A nanobody against a condensation domain-containing protein from Azospirillaceae

The starting design is a 121-residue nanobody that sits on a condensation domain-containing protein from Azospirillaceae. CDR1 and CDR3 lie against a short target helix and nearby strands, CDR2 pairs with the target's N-terminal segment, and the framework adds a tryptophan contact and a salt bridge. All structures and effects on binding described here are computed, not measured.

Target, possibly one domain of the protein: MDISEGSVFRRTTPGKIVETASVLSIANDSVGIPHVRFRVHYERVDTADELRTLALAAFSELFNERVLA

Starting nanobody: DVQLVESGGGLVQAGGSLRLSCAASGFTFSKYFMYWGRQAPGKGREWVSGINKGGNLTAYASSVKGRFTISRDNAKNTLYLQMNNLKPEDTALYYCARVDILNEDRVFHYWGQGTQVTVSS

The predicted pose of the binder on its target:
């Protein structure tokens, strides 16, 4: 399975909050390091979705559970 | 001593295939996210493909998606790149890289010397 535009991943934080990440894009930064831009939805928390960016490797470490569409 | 040694490059005609290997030593290979990058003559380095520790999550630059396949064999400490349907614009020095994740915001790269891929028209 791959990390690409439209992919959805999930994690449960140490505080037991479930986060769902929807990948928007993967692009190099100015020095060539790939970064994932994604939208985070917080399950059962009354807050708006967030836009975040992480280096590709860091994203894969945190959000390693694929959510099938 | 951390070492990454790329091999499998060469001269190939457009439409052809090559398989690159990256032999890793001096560290626990299975603990690291790995990727392939490339640098064409007169250009900056660009990211090509990445793969997580277990090999179950992959990512590709849009220019190579559908043509290149990254894989790893953690028992052999080896990273691979299968390159199909090669184009002249794929001509570059190809590097593998180990990624150290320092925290959510900071990563550090350790890369090899590279192997040359030349695609003739």

Residues are numbered sequentially along each chain, not by an antibody scheme.

Round 1 makes the replacement F33->Y in CDR1, and the design is predicted to bind worse. F33 rests on L56, A57 and S60 of the target helix. The variant cannot be placed reliably on the target, so the reason is an inference: the added hydroxyl may be buried without room or a hydrogen-bond partner.

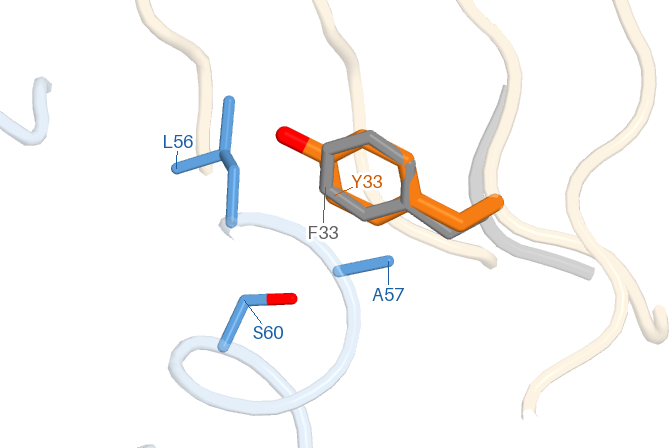
F33->Y beside target L56, A57 and S60, with the old side chain gray, the new one orange and target residues blue. The close-ups each come from a single predicted structure, whose polar contacts are dashed; the discussion ignores those that don't recur across predictions.

Round 2 tries N56->L in CDR2, and predicted binding is weaker. N56 only grazes target M1, and the leucine variant has no dependable binding geometry, so the contacts do not explain the loss.

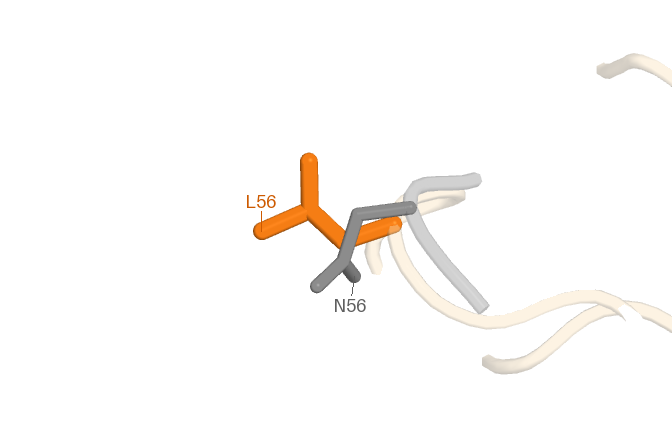
N56->L, with no target residue close enough to draw.

In round 3, D105->G in CDR3 leaves predicted binding about the same. The aspartate brushes target L54, and the glycine lightly touches L54, A55 and A58. The neighbouring binder residue E104 loses its salt bridge to target R52 and its contact with L62, which suggests that these are dispensable or compensated here. The replacement is not kept.

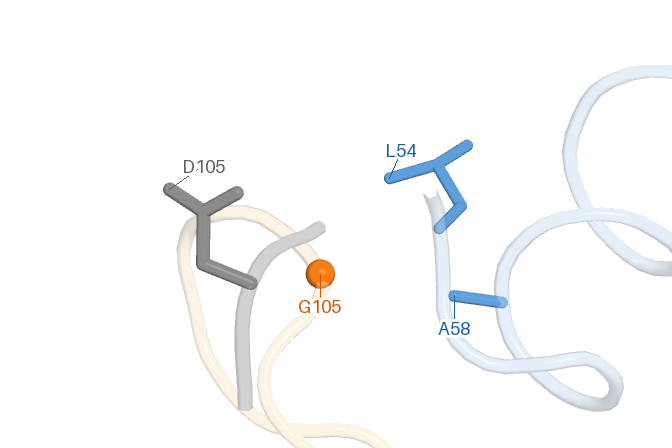
D105->G near target L54 and A58.

Round 4 combines K53->P in CDR2 with I101->L in CDR3, a pair expected to reduce affinity. K53 forms a salt bridge with target E61, while I101 lies against A57, A58 and E61. Proline removes the charge and leucine shifts the side-chain branch. Either could disturb the hold on the helix, but the new contacts are uncertain.

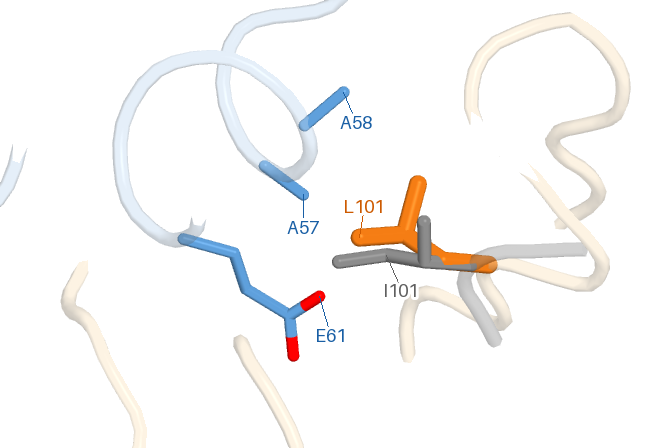
I101->L with target A57, A58 and E61.

Round 5 introduces V107->W in CDR3 and gives weaker predicted binding. The valine sits against target A55. No trustworthy placement emerges for the tryptophan variant, whose indole may be too large for that space.

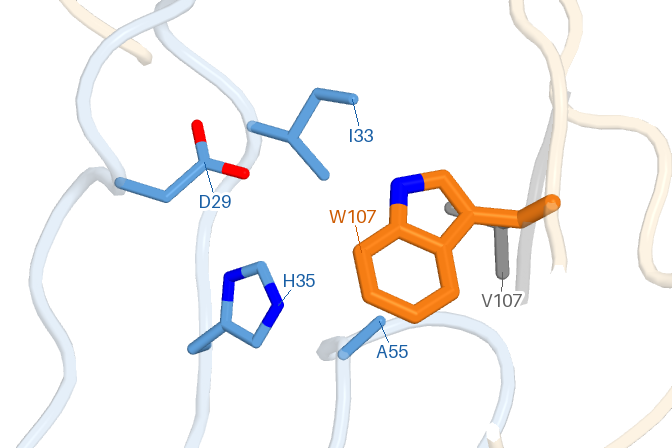
V107->W among target D29, I33, H35 and A55.

With A59->D in CDR2, the round 6 design is predicted to bind far worse. The alanine's methyl group meets target L56. The variant's arrangement is unresolved, but pressing a carboxylate against leucine would probably strip water from the charge and offer nothing in return.

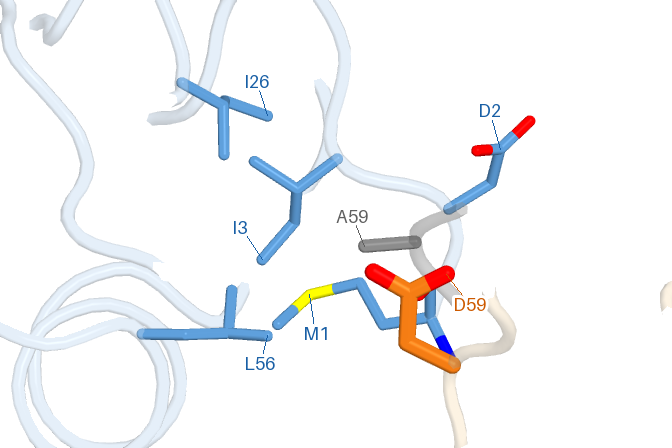
A59->D with target M1, D2, I3, I26 and L56.

Round 7, V99->W in CDR3, is expected to reduce affinity. V99 touches target A57, and the variant has no well-defined fit. A bulky ring here plausibly holds the nanobody away from the helix.

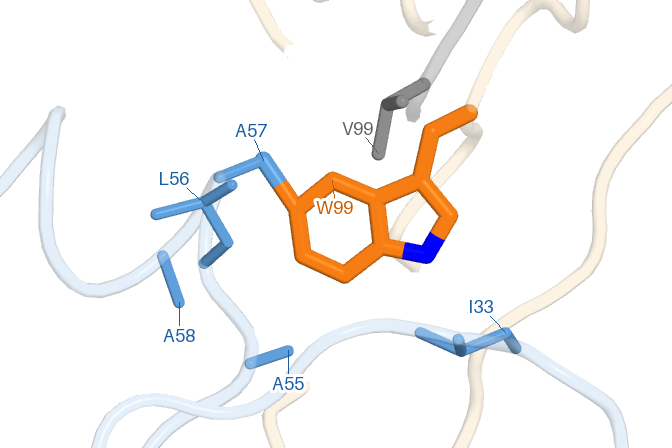
V99->W facing target I33 and A55 through A58.

Round 8 pairs L57->F in CDR2 with E104->Y in CDR3, and predicted binding is far weaker. L57 nestles among target M1, F9 and N64, while E104 forms a salt bridge with R52 and touches L62. Crowding by either ring or loss of the charge could contribute. Without a reliable modelled complex or separate tests, neither replacement can be singled out.

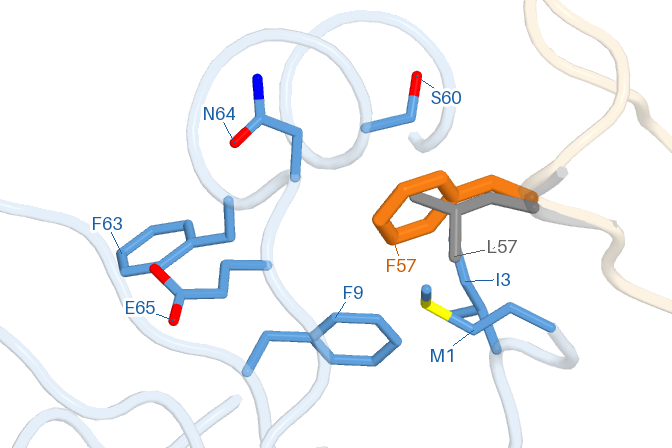
L57->F surrounded by target residues including M1, I3, F9 and N64.

Round 9 shortens an acidic side chain with E104->D, and expected affinity is essentially unchanged. The aspartate contacts target L54 in place of R52 and L62, and binder Y60 gains a contact with target D2. The salt bridge again appears replaceable. The starting design remains the best design so far.

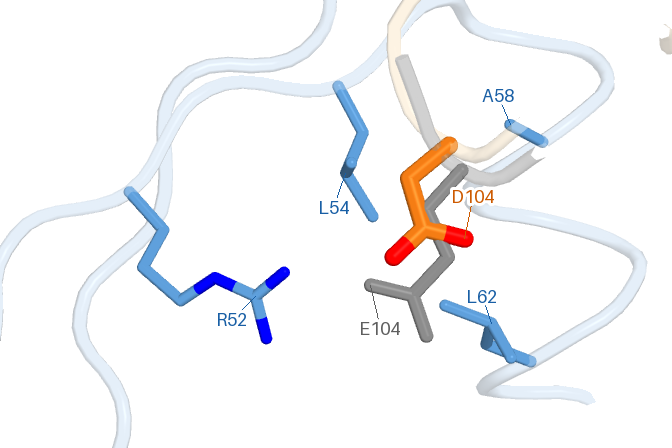
E104->D near target R52, L54, A58 and L62.

Round 10 makes N56->V in CDR2 and I101->Y in CDR3, and the result is predicted to bind worse. N56 has little contact to lose, whereas I101 fits against target A57, A58 and E61. Tyrosine may be too big there, but the variant's placement is uncertain and the valine could also be responsible.

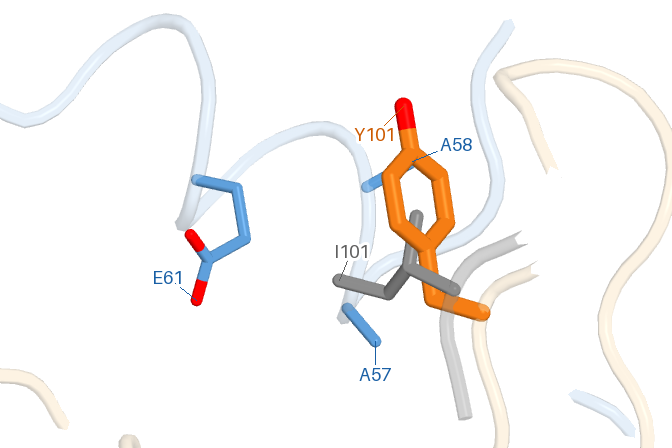
I101->Y beside target A57, A58 and E61.

In round 11, L57->S and E104->P together are expected to reduce affinity greatly. Serine offers little nonpolar surface to target M1 and F9, and proline removes the charge facing R52 while constraining CDR3. Both explanations are tentative, since the new contacts cannot be established.

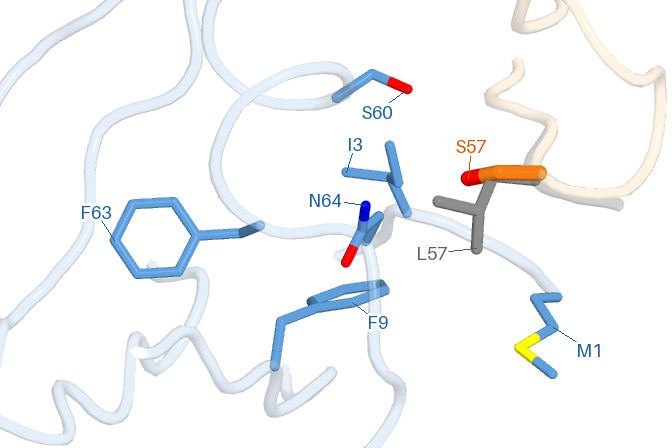
L57->S with target M1, I3, F9, S60, F63 and N64.

Round 12 combines Y35->F in CDR1 with L57->M in CDR2, and predicted binding is stronger. Y35 has no consistent target contact, whereas F35 lies against target P34. M57 keeps the leucine's contacts with M1, F9 and N64 and also reaches I3 and S60. Dropping the hydroxyl may suit the nonpolar proline ring, and flexible methionine may fill an irregular pocket more fully, though their shares of the gain are unknown. Both are carried forward in the best design so far.

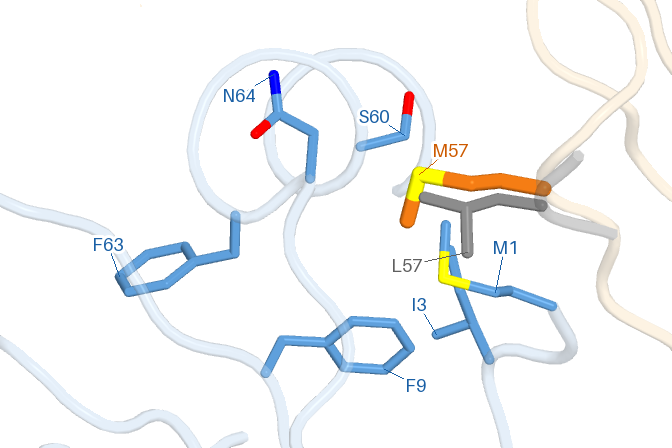
L57->M with target M1, I3, F9, S60, F63 and N64.

Round 13 adds G54->S in CDR2, with no appreciable change in predicted binding. Neither residue makes lasting contact with the target, and the glycine stays.

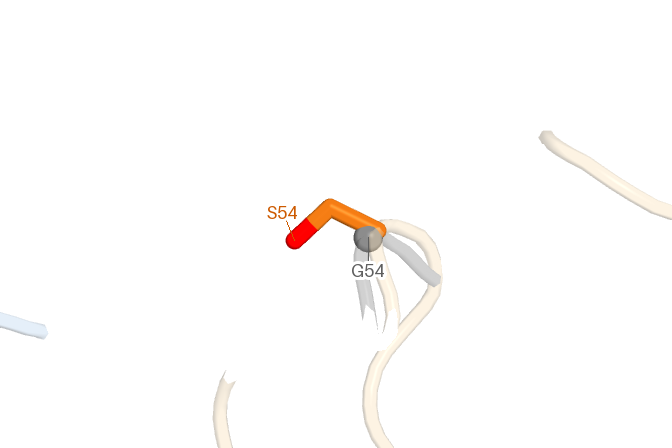
G54->S, with no target residue near enough to show.

Round 14 tests E104->P alone on the best design so far, and it is predicted to bind worse. The contacts with target R52 and L62 disappear, and binder T58 loses a hydrogen bond to the backbone of target M1. Because rounds 3 and 9 give up the same salt bridge at little cost, the likelier problem is proline's effect on the loop, or the complete loss of charge and contact at this position. E104 is retained.

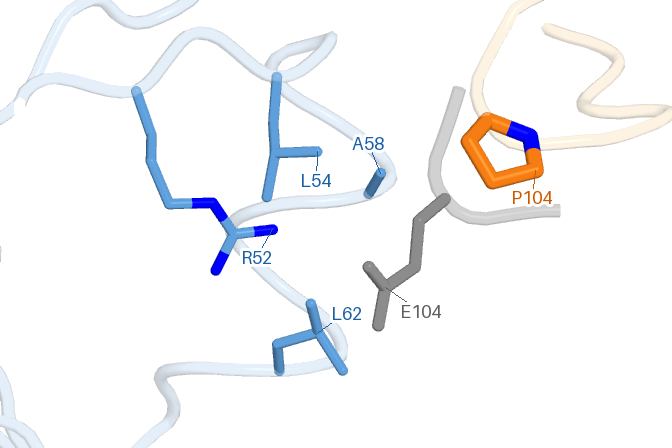
E104->P near target R52, L54, A58 and L62.

Round 15 makes F35->M in CDR1, which is expected to enhance affinity. Both side chains rest on target P34, so the contacts alone do not explain the gain. Methionine may adapt to the proline more closely than a rigid ring can. M35 joins M57 in the best design so far.

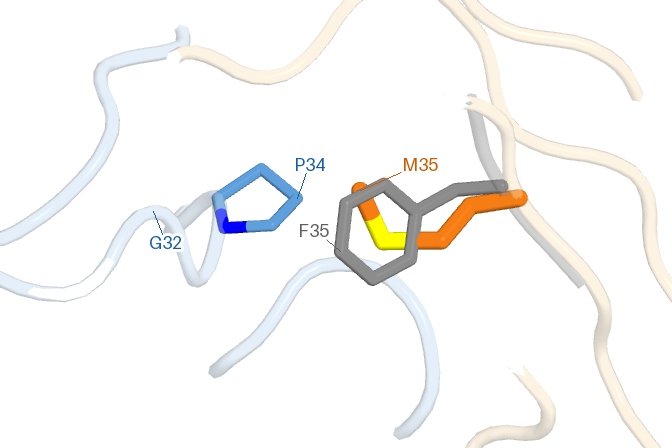
F35->M beside target G32 and P34.

Round 16 tries H109->A in CDR3, and the design is predicted to bind far better. Alanine touches target I33, as histidine does, so no new partner at this position accounts for the change. A methyl group may let the surfaces settle together without burying a larger, polar ring against isoleucine. The replacement is kept.

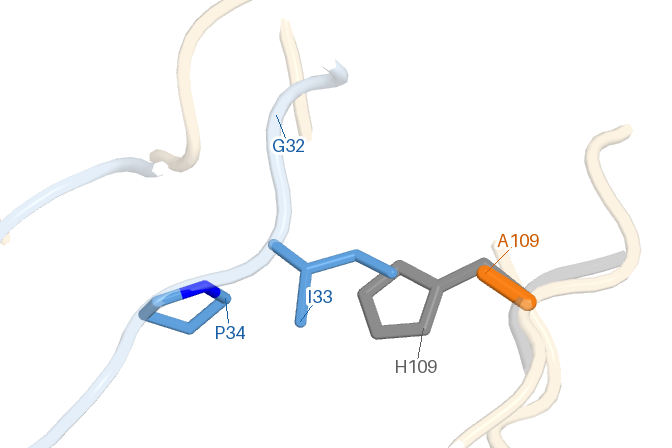
H109->A beside target G32, I33 and P34.

The best design overall carries Y35->M, L57->M and H109->A. It is predicted to bind far better than the start, with a confidently modelled interface.

Final nanobody: DVQLVESGGGLVQAGGSLRLSCAASGFTFSKYFMMWGRQAPGKGREWVSGINKGGNMTAYASSVKGRFTISRDNAKNTLYLQMNNLKPEDTALYYCARVDILNEDRVFAYWGQGTQVTVSS

Several unchanged binder residues also gain contacts. R45 and W47 hydrogen-bond to target N28, N56 pairs with the backbone of M1, and K65 hydrogen-bonds to S4. A59 reaches target I3, V107 reaches I33, and E104 adds a salt bridge to R11.

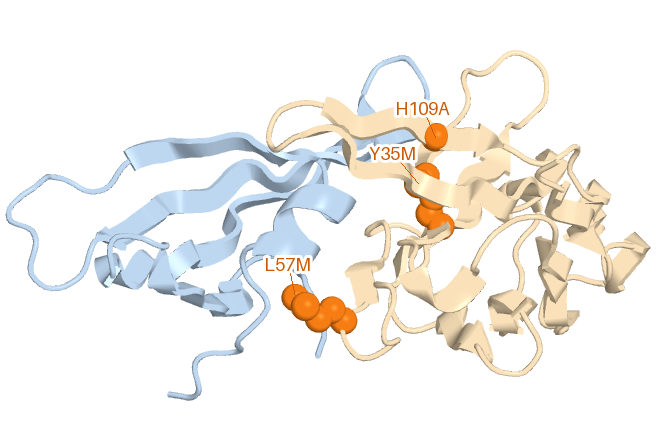
The final complex, with the target pale blue, the nanobody pale orange and side chains that differ from the start as orange spheres.

Against this target, the predictions favor a close-fitting nonpolar core with charges around its edge. They prefer methionine at binder position 35, against target P34, and small alanine at 109, against I33. Methionine also suits position 57, near target M1, I3 and F9, although its benefit is seen only in a pair. Binder F33, A59, V99, I101 and V107 cover the helix and adjoining strand, W47 lies on target I26, P34 and L56, and the CDR2 backbone holds the N-terminal segment. Binder K53 and K65 meet target E61 and D2, while position 104 accepts either acidic residue.

The predictions disfavor a charge at binder position 59, at least as aspartate, along with tryptophan at 99 or 107, tyrosine at 33, leucine at 56 and proline at 104. The paired replacements at 53 and 101, 56 and 101, and 57 and 104 are also best avoided. Overall, they favor small or flexible hydrophobic side chains over added aromatic bulk.